The starting design is an antibody Fv modelled against a YdbC family protein from Bacillus. It lies across a helical stretch of the target, with its heavy chain reaching onto the neighbouring strands.

Target sequence: MEKTNAETVPFAEGNVLKLIRCKSAEQKLQAFSEAQAKWAPLQNVSGFIRQWGGWMETEDGPEAVVLALWKSKHDYLNFMAEHHDEIYERTHQKGTFESINITLFEDPAEISETLQNNTPAPVPEWTVMGSGRLRDPHSLS

Starting design: VH: EVQLVQSGAEVKKPGSSVKVSCKASGYKFTWGFMHWVRQAPGQGLEWIGEIVPHDGKAKYNQKFKDRATLTVDKSTSTAYMELSSLRSEDTAVYYCARGGEYISPRALAVWGQGTLVTVSS VL: DIQMTQSPSSVSASVGDRVTITCKASQSISSFLAWYQQKPGKSPKLLIYKLSNLQSGVPSRFSDSGSGTDFTLTISSLQPEDFATYFCQQARSLPLTFGGGTKVEIK

All structures and binding outcomes here are computed predictions, and none comes from an assay. Residues are numbered sequentially along each chain, not by an antibody scheme.

Heavy Trp31 rests against target Val16, Lys73, Tyr76, Leu104 and Glu106, while heavy Phe33 covers target Leu77 and Ala81. Heavy Lys59 and light Lys50 form salt bridges with target Glu82 and Asp85, respectively. Each variant is built on, and compared with, the best design so far, called the current lead.

The first variant, heavy Trp31Tyr/Ile103Ser, pushes predicted binding sharply downward. The tryptophan spans a broad patch and the isoleucine lies against target Ile100, but the variant cannot be placed reliably. Smaller, more polar side chains may serve these largely nonpolar contacts poorly, though neither substitution is tested alone.

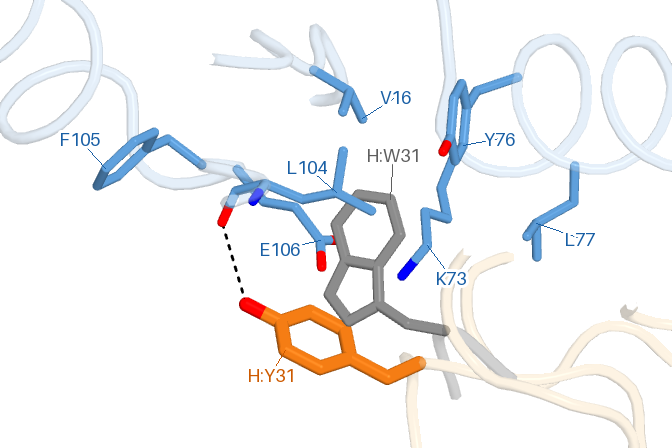
Heavy Trp31Tyr, with the old side chain gray, the new one orange and target residues, including Val16, Lys73 and Tyr76, blue. Only one of the repeated predictions is pictured each time, with dashes for its possible hydrogen bonds; the description keeps to bonds found in a majority of the models.

Light Phe32His/Ser52Glu counts as a loss for predicted binding. The original residues lean on target Asp85 and Lys94, respectively. A glutamate near a lysine looks attractive, but the new arrangement is too uncertain to show any pairing.

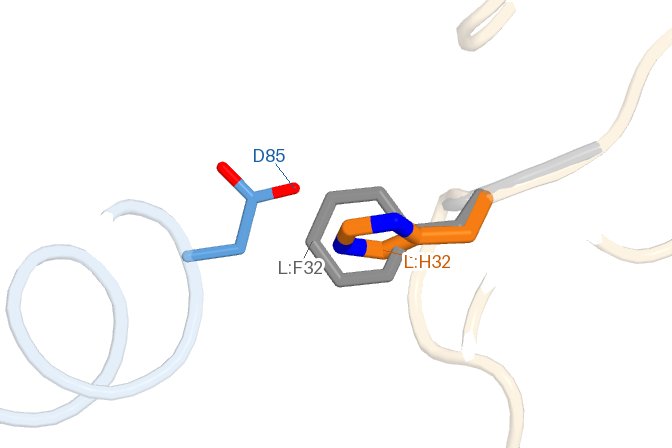
Light Phe32His beside target Asp85.

The next change is heavy Phe33Tyr with light Ser30Tyr, and the computed outcome is a steep decline. No dependable complex emerges. The added hydroxyl may be unwelcome against target Leu77 and Ala81, or a ring may be too bulky where light Ser30 only grazes target Glu89.

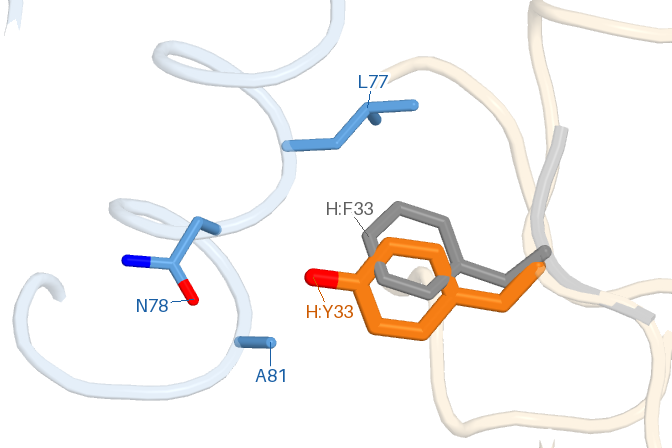
Heavy Phe33Tyr with target Leu77, Asn78 and Ala81.

If heavy Tyr102Val/Ser104Glu/Pro105Arg is introduced, binding is expected to be poorer. In the current lead, the tyrosine meets target Ile102, the serine brushes target Asp85 and the proline sits on target Met80. The new contacts are unresolved, but lost packing, charge repulsion and a looser loop are all plausible costs.

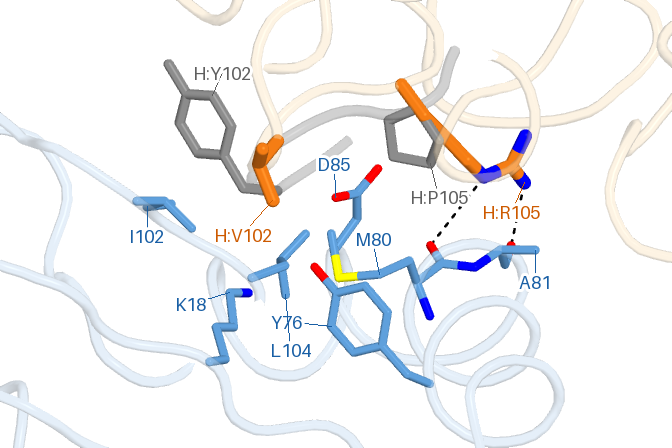
Heavy Tyr102Val/Pro105Arg near target Met80, Asp85 and Ile102.

Heavy Ala58Thr/Ile103Leu moves predicted binding upward and becomes the current lead. Heavy position 58 has no lasting contact before or after. The leucine gives up the isoleucine's packing on target Ile100 for glancing contact with target Met80, His84 and Asp85, while light Ser30 gains a hydrogen bond to target Glu89. The interface may have resettled, but the contacts do not clearly explain the gain.

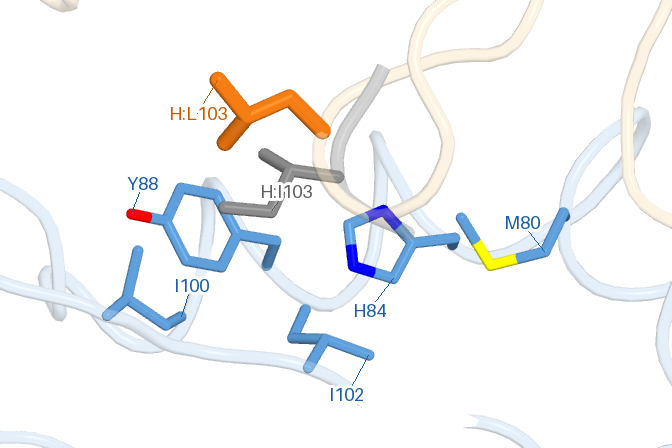
Heavy Ile103Leu among target Met80, His84, Tyr88 and Ile100.

Heavy Phe33Leu with light Phe32Val rates as a heavy loss for modelled binding. One ring covers target Leu77 and Ala81, and the other now lies along target Asp85 and Glu86. Without them the Fv finds no convincing position, which suggests that hydrophobic character cannot replace their size and shape at one site or both.

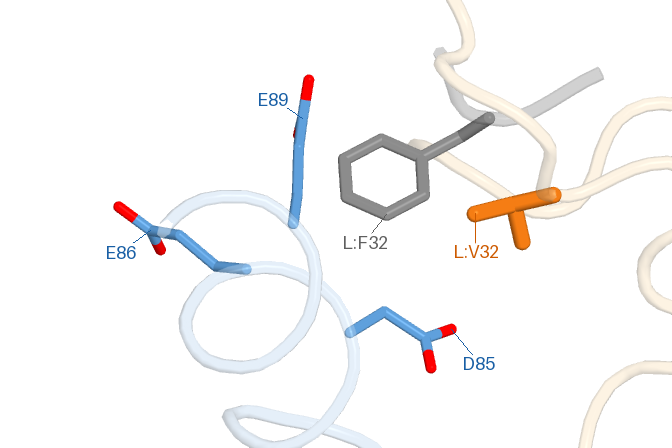
Light Phe32Val facing target Asp85, Glu86 and Glu89.

Heavy Val52Leu is next combined with light Ser30Arg/Arg92Tyr, and the result is a large fall in predicted binding. Heavy Val52 and light Arg92 only skim target Leu77 and Glu86, respectively, whereas light Ser30 hydrogen-bonds to target Glu89. The new arginine might seem suited to that acid, but no trustworthy geometry is available to explain the result.

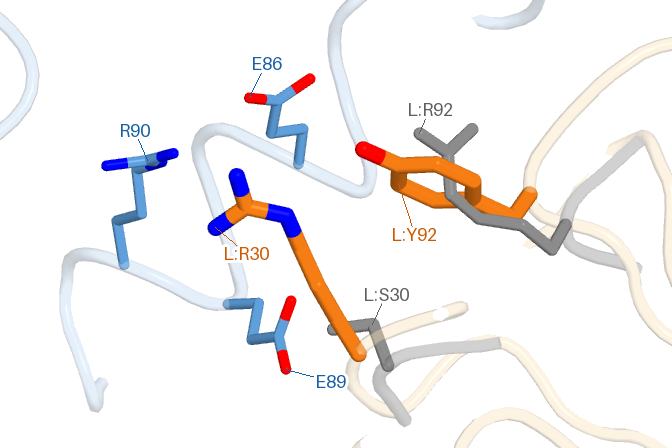
Light Ser30Arg/Arg92Tyr with target Glu86, Glu89 and Arg90.

If heavy Phe33Leu is paired with light Arg92His, binding is predicted to be far poorer. The ring over target Leu77 and Ala81 goes, as does the positive charge near target Glu86, and the docking becomes uncertain. Suspicion falls on the recurring leucine, although it never appears alone.

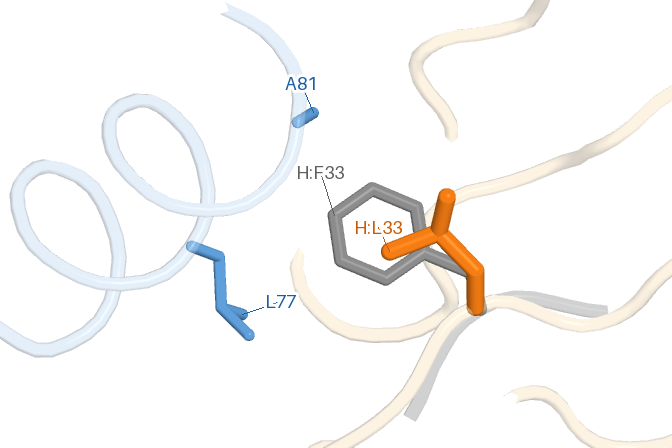
Heavy Phe33Leu beside target Leu77 and Ala81.

Heavy Asp55Pro/Ser104Pro drives computed binding far downward. The aspartate's hydrogen bond to target His74 is forfeited, while the serine has only a faint contact with target Asp85 to lose. Proline restricts the backbone and may distort either loop, though the model is too unsure to show this.

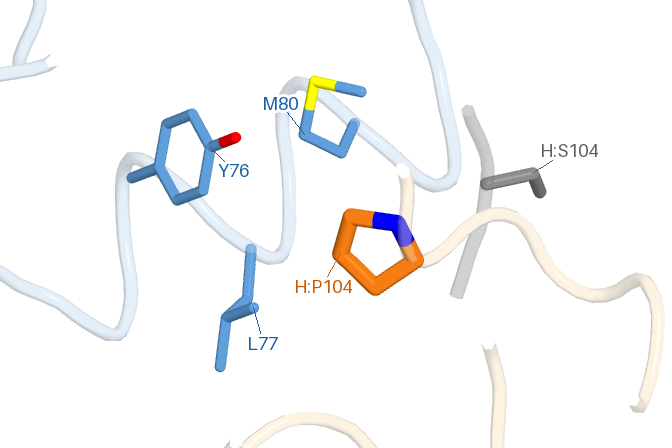
Heavy Ser104Pro with target Tyr76, Leu77 and Met80.

Heavy Lys28Glu/Trp31Phe with light Arg92Lys counts as a large win for predicted binding and becomes the current lead. The phenylalanine keeps all the tryptophan's partners with a smaller ring, and light Lys92 turns a marginal contact with target Glu86 into a salt bridge. Heavy position 28 loses its slight touch on target Leu104.

Elsewhere, heavy Tyr102 gains packing on target Phe97, heavy Leu103 settles against target Tyr88, and heavy Ser104 makes a backbone hydrogen bond to target Asp85. Hydrogen bonds from heavy Asp55 to target His74 and from light Ser30 to target Glu89 disappear, as does the salt bridge between light Lys50 and target Asp85. A closer overall fit may outweigh these losses, but no single substitution can claim the credit.

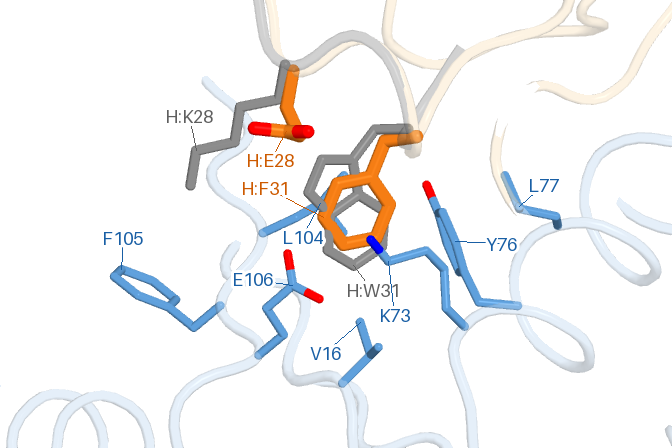
Heavy Lys28Glu/Trp31Phe near target Val16, Lys73, Tyr76, Leu104 and Glu106.

The next variant carries heavy Phe33Val/Tyr102Phe and light Asn53Gln, and its modelled binding declines steeply. The valine no longer holds target Leu77 and Ala81. Heavy Phe102 keeps target Ile102 but lacks the tyrosine's packing on target Phe97 and Ile100 and its backbone hydrogen bond to target His84. The glutamine merely brushes target Lys94, Gly95 and Phe97, where the asparagine packs closely and bonds to the Phe97 backbone. Any of these losses could contribute.

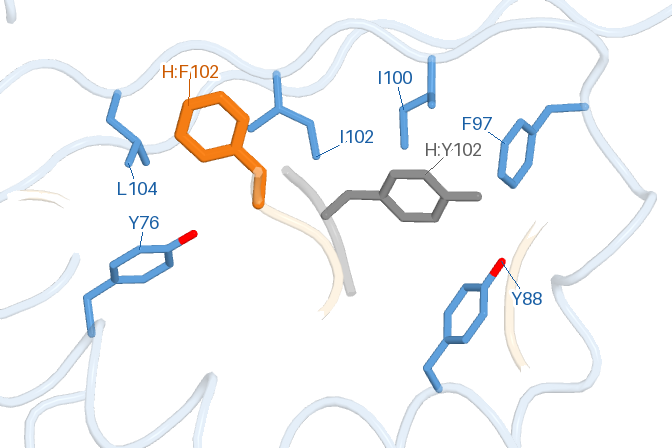
Heavy Tyr102Phe among target Phe97, Ile100 and Ile102.

With heavy Thr30Asp and light Lys92Arg, binding is expected to be much weaker. The aspartate replaces a hydrogen bond to target Lys73 with a salt bridge, the arginine keeps the bridge to target Glu86, and some earlier contacts return. However, heavy Tyr102 loses target His84 and Phe97, and heavy Ser104 loses its bond to target Asp85. The seating of that loop may matter more than an extra charge pair.

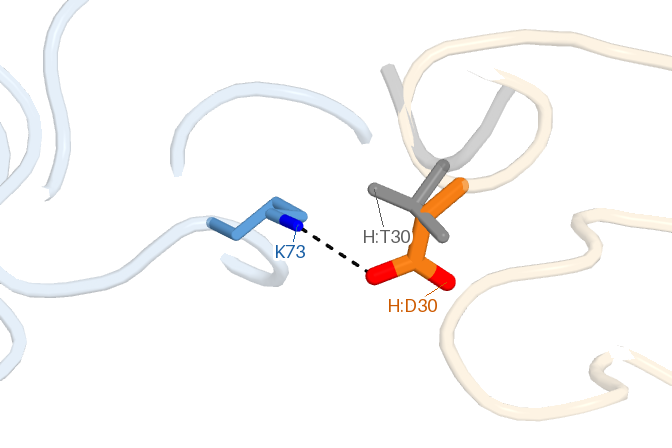
Heavy Thr30Asp beside target Lys73.

Heavy Thr30Leu/Leu103Trp sends predicted binding sharply downward, leaving no credible placement. Leucine cannot reproduce the threonine's side-chain hydrogen bonding near target Lys73, and tryptophan may be too large for the place heavy Leu103 occupies against target Asp85 and Tyr88.

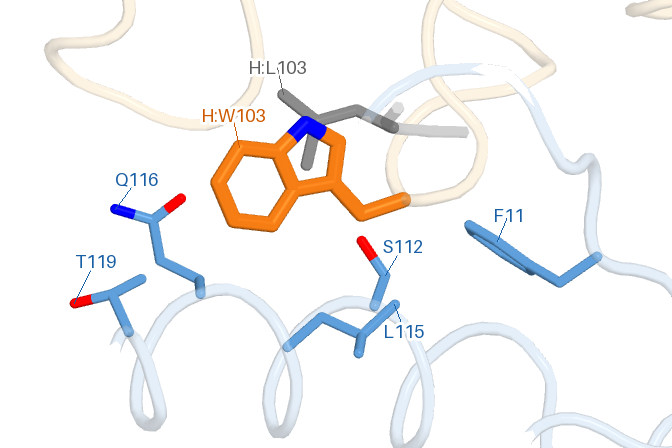
Heavy Leu103Trp with target Phe11, Leu115 and Gln116, the old binder overlaid on the new pose.

Heavy Gly32Ser/His54Phe/Leu103Ile rates as a large loss in computed binding. The glycine has no persistent contact, the histidine rests on target Lys73, His74 and Leu77, and the leucine lies on target Asp85 and Tyr88. Their replacements cannot be located with confidence. The result fits a preference for leucine at heavy position 103 without proving it.

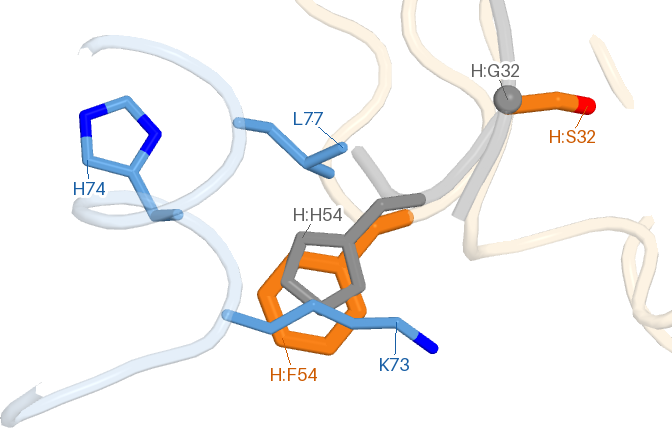
Heavy Gly32Ser/His54Phe near target Lys73, His74 and Leu77.

The best design overall carries heavy Lys28Glu/Trp31Phe/Ala58Thr/Ile103Leu and light Arg92Lys. Its interface is modelled confidently, and it is predicted to bind far better than the starting design.

Final design: VH: EVQLVQSGAEVKKPGSSVKVSCKASGYEFTFGFMHWVRQAPGQGLEWIGEIVPHDGKTKYNQKFKDRATLTVDKSTSTAYMELSSLRSEDTAVYYCARGGEYLSPRALAVWGQGTLVTVSS VL: DIQMTQSPSSVSASVGDRVTITCKASQSISSFLAWYQQKPGKSPKLLIYKLSNLQSGVPSRFSDSGSGTDFTLTISSLQPEDFATYFCQQAKSLPLTFGGGTKVEIK

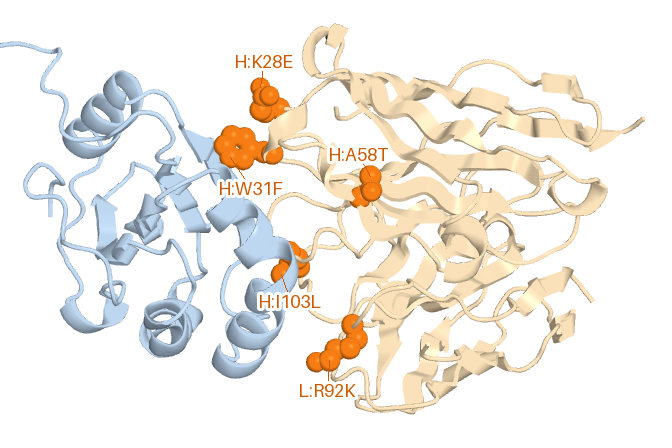
The whole final complex, with the target pale blue, the binder pale orange and side chains that differ from the start as orange spheres.

The predictions favor a binder that lays well-fitted rings on this target's nonpolar patches: heavy Phe31 by target Val16, Tyr76 and Leu104, heavy Phe33 on target Leu77 and Ala81, and heavy Tyr102 on target Phe97, Ile100 and Ile102. Heavy Leu103 and Pro105 add compact packing on target Tyr88 and Met80. Around them, the favored design meets target Glu82 with heavy Lys59 and Arg106, target Glu86 with light Lys92, and target Lys73 and the Phe97 backbone with the small polar side chains of heavy Thr30 and light Asn53.

Because the substitutions come in groups, the cautions remain inferences. The predictions argue against replacing heavy Phe33 or light Phe32, adding bulk, charge or a new proline within heavy positions 102 to 105, and gaining a salt bridge at the expense of that loop's fit.